A site that mixes exposed hydrophobic side chains with polar groups poses a double problem: a binder has to cover the greasy parts while replacing the hydrogen bonds that the polar parts would otherwise make with water. The site on this GNAT superfamily N-acetyltransferase from Nonomuraea was of that kind, with a helix bearing histidine, threonine, isoleucine and phenylalanine beside a strand with accessible backbone.

The target sequence was: MSWMSAEQAAAWHAVVAASIGHDLPGESAPTPEQVHARLTTAAPDGRRLFWLAAEDDGAVVGVAGLRLFTEQGRDHLAELELHVHPDRRRRGVGSHLLTTAIFAVQVERRRGLLTSAVADGPGDAFCAARGFLRHLTLSHVLLDLAGADDSAADASHPGYERIAEIESVNAEDDARVLAVNRRLGFLPYRRTHEYRLDVTP

The starting binder was a nanobody (VHH): QVQLVESGGGLVQAGGSLRLSCAASGSISSDNQMGWYRQAPGKQRELVATIASTGITNYADSVKGRFTISRDNAKNTVYLQMNSLKPEDTAVYYCRHASLEGGSLDDYWGQGTQVTVSS

Predicted starting complex, target first:
Amino acid sequence: MSWMSAEQAAAWHAVVAASIGHDLPGESAPTPEQVHARLTTAAPDGRRLFWLAAEDDGAVVGVAGLRLFTEQGRDHLAELELHVHPDRRRRGVGSHLLTTAIFAVQVERRRGLLTSAVADGPGDAFCAARGFLRHLTLSHVLLDLAGADDSAADASHPGYERIAEIESVNAEDDARVLAVNRRLGFLPYRRTHEYRLDVTP
Amino acid sequence: QVQLVESGGGLVQAGGSLRLSCAASGSISSDNQMGWYRQAPGKQRELVATIASTGITNYADSVKGRFTISRDNAKNTVYLQMNSLKPEDTAVYYCRHASLEGGSLDDYWGQGTQVTVSS
Repeated sequence: MSWMSAEQAAAWHAVVAASIGHDLPGESAPTPEQVHARLTTAAPDGRRLFWLAAEDDGAVVGVAGLRLFTEQGRDHLAELELHVHPDRRRRGVGSHLLTTAIFAVQVERRRGLLTSAVADGPGDAFCAARGFLRHLTLSHVLLDLAGADDSAADASHPGYERIAEIESVNAEDDARVLAVNRRLGFLPYRRTHEYRLDVTP
Repeated sequence: QVQLVESGGGLVQAGGSLRLSCAASGSISSDNQMGWYRQAPGKQRELVATIASTGITNYADSVKGRFTISRDNAKNTVYLQMNSLKPEDTAVYYCRHASLEGGSLDDYWGQGTQVTVSS
């Protein structure tokens, strides 16, 4: 298990928020509190390692997280999350973090490094250029409930929450599930690729 | 092929300072990472500090604020300035040179230099 200080979690959040704001306009970034909680809470199915990459002035410009699965059947795998501040891309920050993460994968005796990237985005190009191979494409579909807003008039009830949308994430080649989602009014809004890099010990 | 020559290790009292150097020679790619890892007896080798050819750095939490990594690209040499040394810093320190080409990690290690911090 790995812990971060509040200052480190804030630096991580700043990079992630900048990246989401740049790459996915209109999508809400997680709050600093959500990021801090995720980074400081024990993973239920593994251990986590974190790295922050900084410029000479100490500014954090890239972040990487590695999840080391411990569940039987998955304990040969690790999962990478990697973000580079959009104003600092194409300057070797991502490759620096990936090089560091791959060594940790080898030390932990993992043979596969997993990651995901939004299709046609900078992460997709990064993975392809670094020898990651796609093994799955996911369709993210959304049901917008805006015309079904129901509870603002009764906000005094405990536990009442307004739900504006419902998301489902499915393999792009699962025709049955996608057909059901279309009949229910879900519309596709994003594709992500799941990538794997084989790592020689 | 890359060859690494480390120097600067030794015995020092707690609170003291040491400076490690590592000179790289051979087929040095322009896009590489150099750095220092350490291994205490009975423990796994751990990252201390890394620096990209572009100057981007990463530090282990336990050394941040006490250790400073730097490099001289013209000499292909990386330095680790270690201040405020603690007995817990006692380990063999290894220099690493790494590059990533098409998903394949190409890395080299020095023989290691002993750092011993006495209380």

All the complexes described here were modeled, and every outcome is a prediction drawn from them, with nothing measured. Residues are numbered sequentially along each chain, not by an antibody scheme.

In the starting model, the binder's CDR2 lay along the target strand from W51 to A54, and its CDR1 met the target helix at H96. CDR3 reached target L98, I102 and R130, while the binder's Y37, R96 and W109 gathered around target F103.

The first variant, G103→P in CDR3, was strongly disfavored by the calculation. The glycine had made a backbone-to-backbone hydrogen bond with target R130, and with proline the binder could not be placed reliably. Proline lacks an amide hydrogen and restricts the backbone, so it may have removed that bond or distorted the loop.

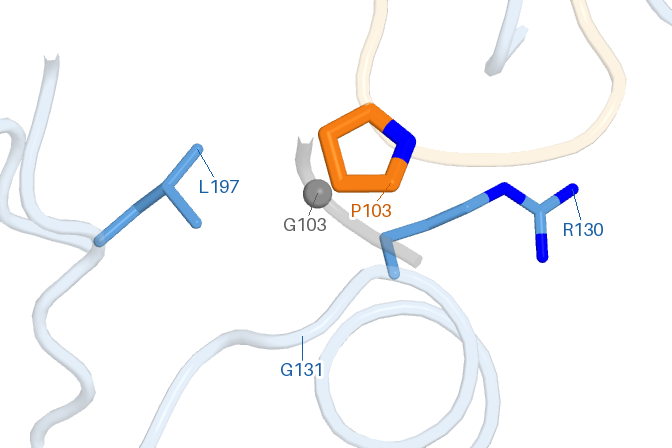
G103→P is overlaid on the earlier pose near target R130, G131 and L197, with the old side chain gray, the new one orange and target residues blue. The close-ups each come from a single predicted structure, whose polar contacts are dashed; the text goes by what most predictions agree on, which may be fewer bonds.

Q33→L in CDR1 brought a large predicted loss. The glutamine had hydrogen-bonded to target H96, including its backbone, and to T100, while resting against H96 and T99. The variant had no dependable binding pose. Leucine is similar in size but its side chain cannot form hydrogen bonds, which suggests that this part of the helix needed a polar partner.

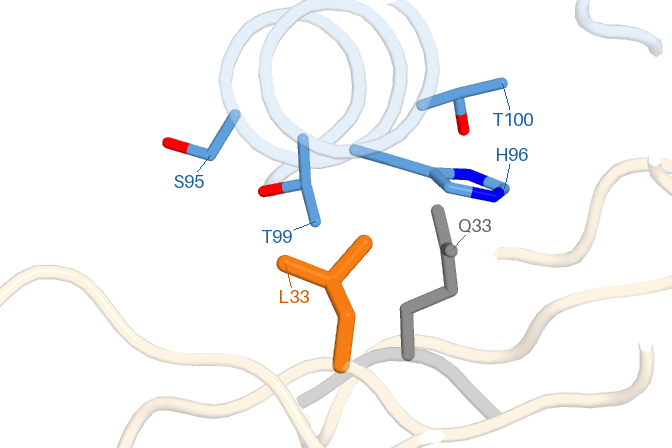
Q33→L is shown with target S95, H96, T99 and T100.

With L105→A in CDR3, the binder was much less likely to bind, by the model. The leucine had lain against target I102, and no convincing complex emerged once it was shortened. A methyl group probably could not reach far enough to cover that hydrophobic side chain.

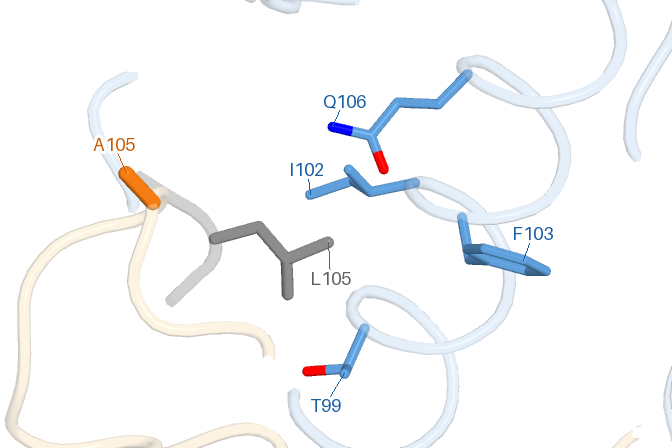
L105→A is overlaid on the earlier pose beside target T99, I102, F103 and Q106.

A98→N, also in CDR3, was predicted to destabilize the complex severely. The alanine had only grazed target T99, yet the variant lost any well-defined pose. So faint a contact does not explain the result, though a larger, polar side chain may have crowded the interface or disturbed the loop.

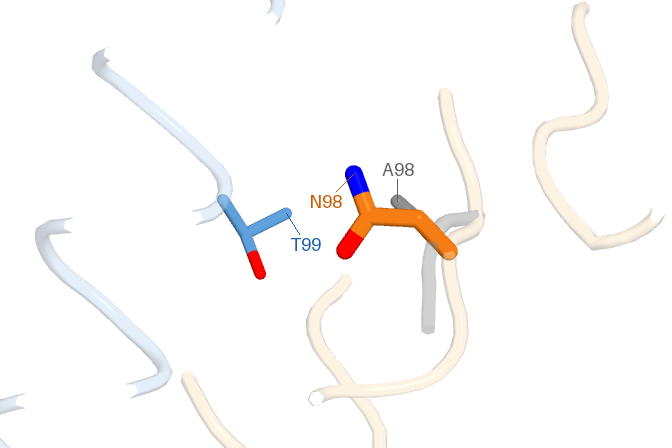
A98→N is overlaid on the earlier pose next to target T99.

I56→L in CDR2 was expected to reduce affinity. The isoleucine had nestled against target A53, A54, E55 and V93, whereas the leucine variant could not be positioned with confidence. Because these side chains are isomers, the difference probably lay in shape, with branching close to the backbone fitting this surface better.

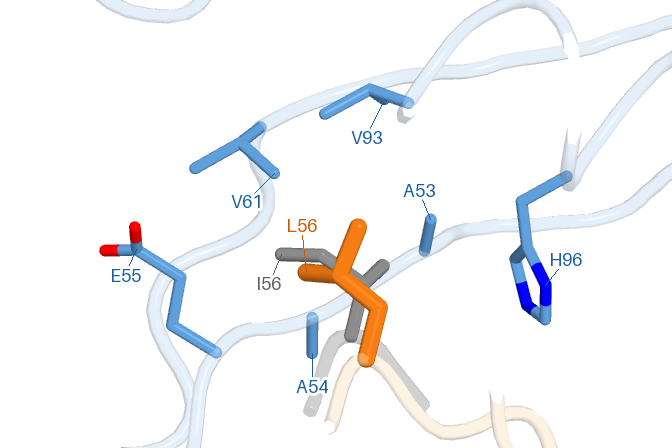
I56→L appears among target A53, A54, E55, V61, V93 and H96.

D107→A in CDR3 was expected to enhance affinity, and this variant replaced the starting design as the running best. The aspartate had just brushed target F103, and the alanine made no consistent target contact. New packing therefore did not account for the gain. One plausible reading is that a carboxylate, which is costly to strip of water, had been a liability at the edge of a hydrophobic patch.

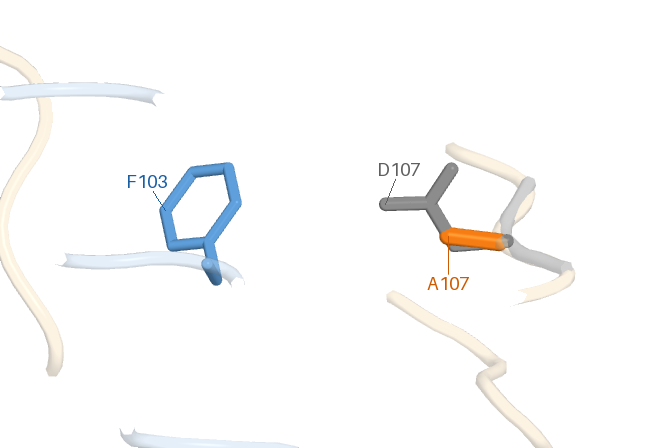
D107→A is shown beside target F103.

Added to the design carrying A107, G102→R in CDR3 gave a large predicted loss. The glycine had made only glancing contact with target A129 and R130, and the arginine variant found no reliable pose. The loop may have needed glycine's flexibility or its lack of bulk.

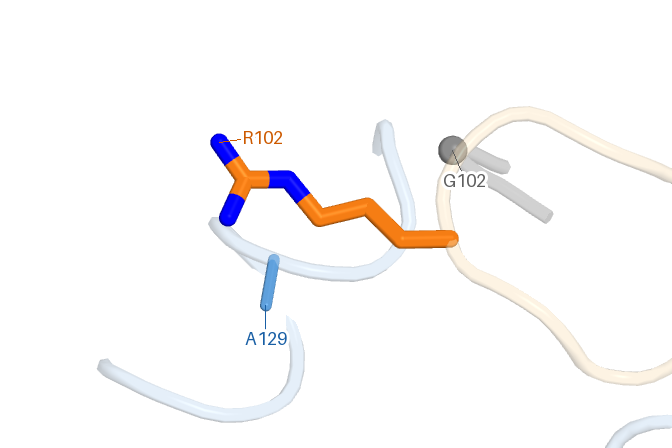
G102→R is overlaid on the earlier pose near target A129.

The calculation strongly disfavored L105→K. The leucine's contact with target I102 gave way to a complex too uncertain to interpret. Lysine has the length that alanine lacked, but it is unbranched and ends in a charge. Taken together, the two mutations suggested that this position needed both reach and a nonpolar tip.

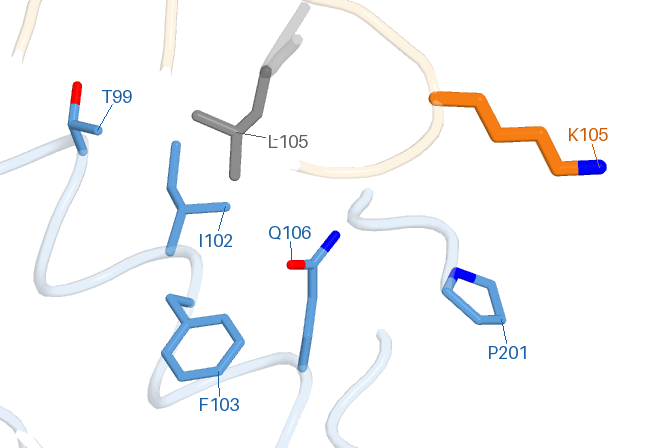
L105→K is overlaid on the earlier pose with target T99, I102, F103, Q106 and P201.

T57→D in CDR2 was expected to reduce affinity sharply. The threonine had hydrogen-bonded to the backbone of target A54, partly through its own backbone, and the variant had no trustworthy pose. Aspartate would have brought a negative charge close to target E55 and D56, so repulsion was a possible cause.

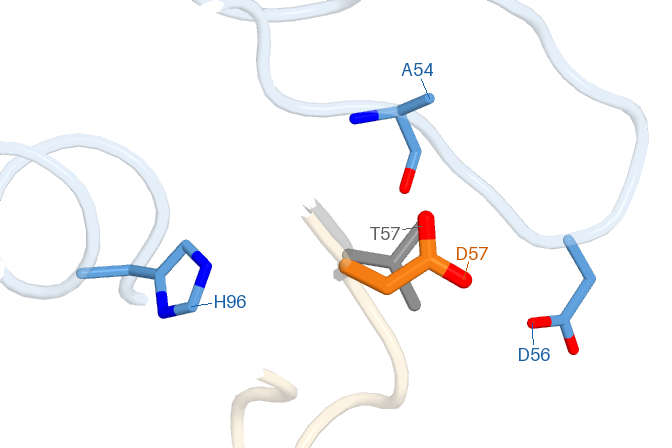
T57→D is drawn with target A54, D56 and H96.

Q33→L was tried again, now alongside A107, and was once more far less likely to bind, by the model. Without the glutamine's hydrogen bonds to target H96 and T100, the binder again had no settled position. The benefit gained in CDR3 apparently could not make up for the loss of these polar contacts.

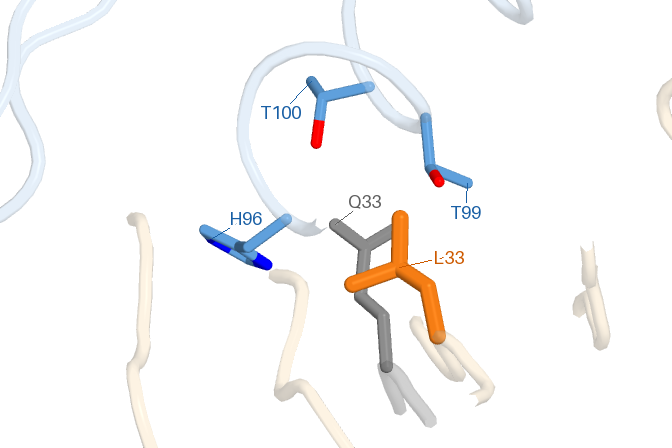
Q33→L is shown against target H96, T99 and T100.

G102→V was predicted to destabilize the complex greatly. Where glycine had skimmed target A129 and R130, valine left no credible pose. Since a neutral, branched residue fared as badly as arginine, charge alone was an unlikely explanation. More probably, the loop had little room here or took a backbone shape best suited to glycine.

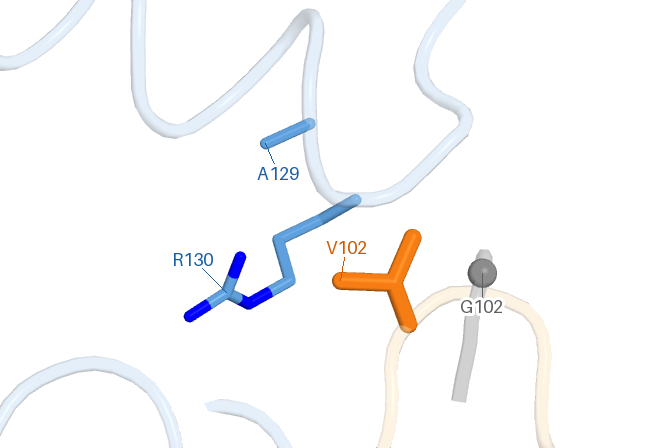
G102→V is overlaid on the earlier pose beside target A129 and R130.

N58→K in CDR2 produced a large predicted loss. The asparagine had leaned on target W51 and hydrogen-bonded to the backbone of L52, but the lysine variant could not be placed with any certainty. A long, charged side chain may have been hard to accommodate against this largely nonpolar stretch of strand.

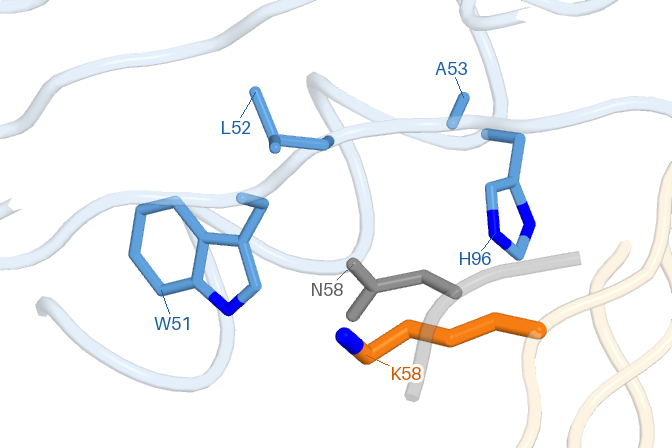
N58→K appears with target W51, L52, A53 and H96.

At the same position, N58→F was disfavored by the calculation, though less severely. The phenylalanine sat against target W51 and L52, but the hydrogen bond to the L52 backbone was gone. The ring's packing seemingly did not repay that loss, perhaps because it was too bulky to fit closely.

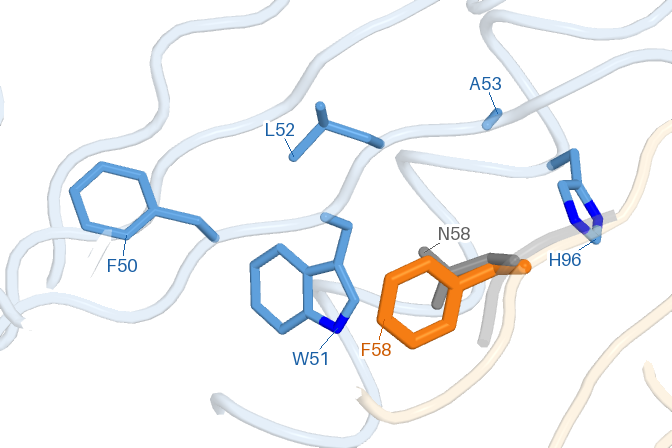
N58→F is shown with target F50, W51, L52, A53 and H96.

T57→N was favored by the calculation and joined D107→A in the running best. The asparagine kept the threonine's hydrogen bonding to the backbone of target A54, while elsewhere binder L100 lost contact with target I102. These contacts do not explain the gain. The contrast with aspartate was still informative: the two residues have nearly the same shape, so a neutral amide able to donate a hydrogen bond probably suited this spot better than a carboxylate.

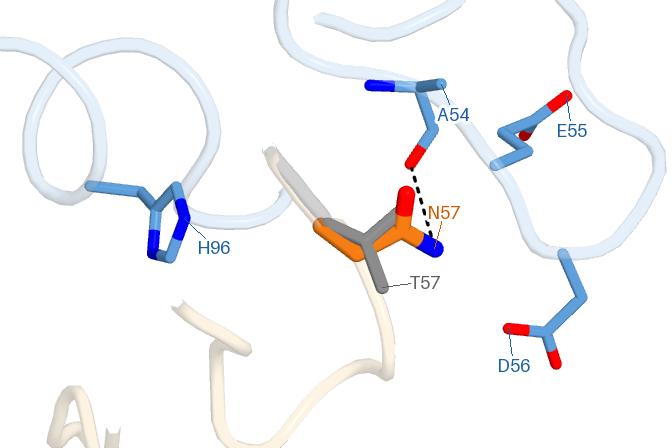
T57→N is drawn beside target A54, E55, D56 and H96.

On this new background, A52→V in CDR2 was expected to reduce affinity. Both residues rested on target H96, and binder L100 regained its contact with target I102, so the contacts offered no clear cause. The extra bulk may have crowded the histidine, which had been a hydrogen-bond partner of binder Q33 and T50 from the start.

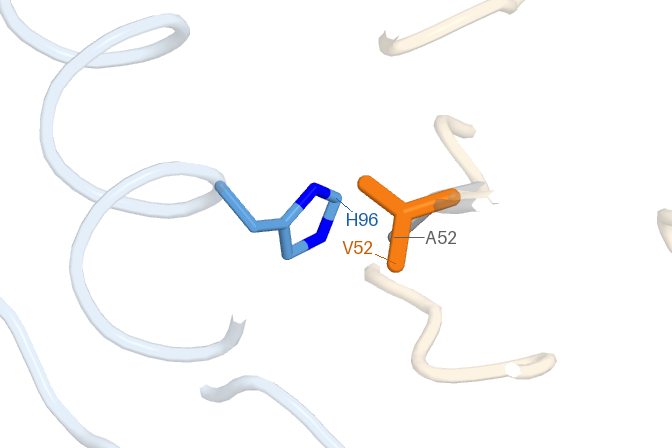
A52→V is shown next to target H96.

G55→N in CDR2 left predicted affinity essentially unchanged and was not carried forward. Like the glycine, the asparagine only brushed target A54 and D56, although binder L100 again touched target I102. Unlike the glycines tested in CDR3, this one tolerated its replacement, perhaps because the new side chain could face solvent.

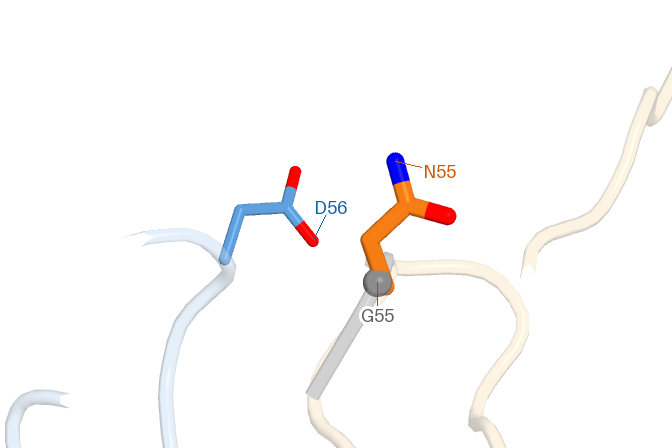
G55→N appears near target D56.

R96→S at the base of CDR3 was about neutral in the calculation, so the running best kept its arginine. Serine still contacted target F103, and binder A98 and A107 now met that ring too, while binder I56 lost touch with target A53. The small neighbors may have compensated for the missing long side chain.

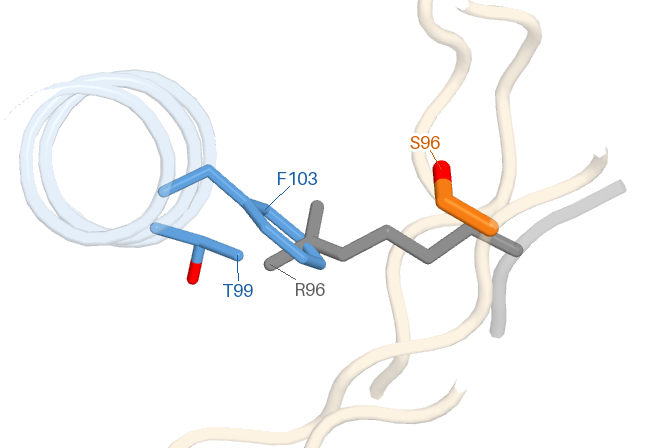
R96→S is drawn with target T99 and F103.

N58→V was predicted to stabilize the complex and became the running best. The asparagine had by then been touching target W51 and L52 and hydrogen-bonding to the L52 backbone. Valine gave up that bond and settled against W51 and A53. Elsewhere, binder framework residue R45 gained contact with target F103, and binder I56 lost contact with target A53. A compact hydrophobic group probably fitted where lysine and phenylalanine were too large, well enough to outweigh the hydrogen bond, although those two had been tested before T57→N was in place.

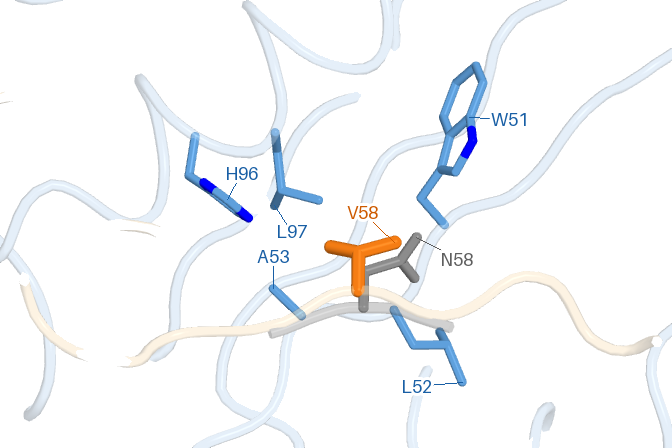
N58→V is shown among target W51, L52, A53, H96 and L97.

The best design overall carried T57→N + N58→V + D107→A. It had a confidently modeled interface and showed a large predicted gain over the starting nanobody.

Its sequence was: QVQLVESGGGLVQAGGSLRLSCAASGSISSDNQMGWYRQAPGKQRELVATIASTGINVYADSVKGRFTISRDNAKNTVYLQMNSLKPEDTAVYYCRHASLEGGSLDAYWGQGTQVTVSS

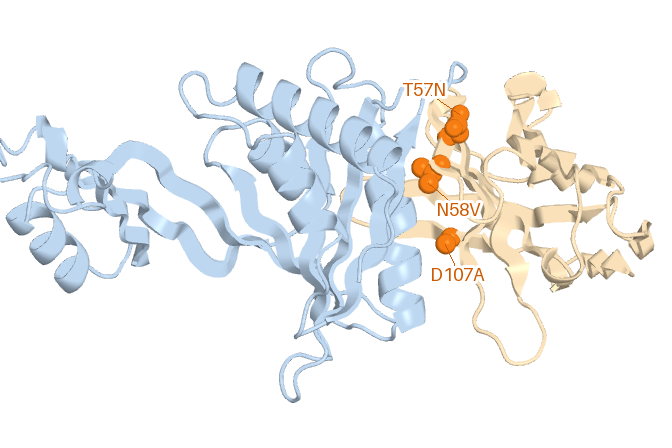
The whole final complex is shown with the target pale blue, the binder pale orange and the side chains changed by T57→N + N58→V + D107→A as orange spheres.

Along the target strand, the predictions favored a closely fitted CDR2: isoleucine at binder position 56 against target E55 and V93, a neutral asparagine at 57 bonding to the backbone of target A54, and a compact valine at 58 against target W51 and A53. Around target H96 and T100, they favored polar partners, with binder Q33 bonding to both, T50 bonding to the histidine and a small A52 beside it.

Farther along the helix, the favored design offered hydrophobic cover, with binder L105 on target I102 and an uncharged alanine at binder position 107. Framework residues Y37, R45 and W109 covered target F103, though none was tested by mutation. The predictions argued against leucine at binder position 33 or 56, a charge at 57, 58 or 105, a shortened side chain at 105, an aromatic ring at 58 and added bulk at 52 or 98. They also favored keeping the binder's G102 and G103, which seemed to matter even though neither made a steady target contact in the final model.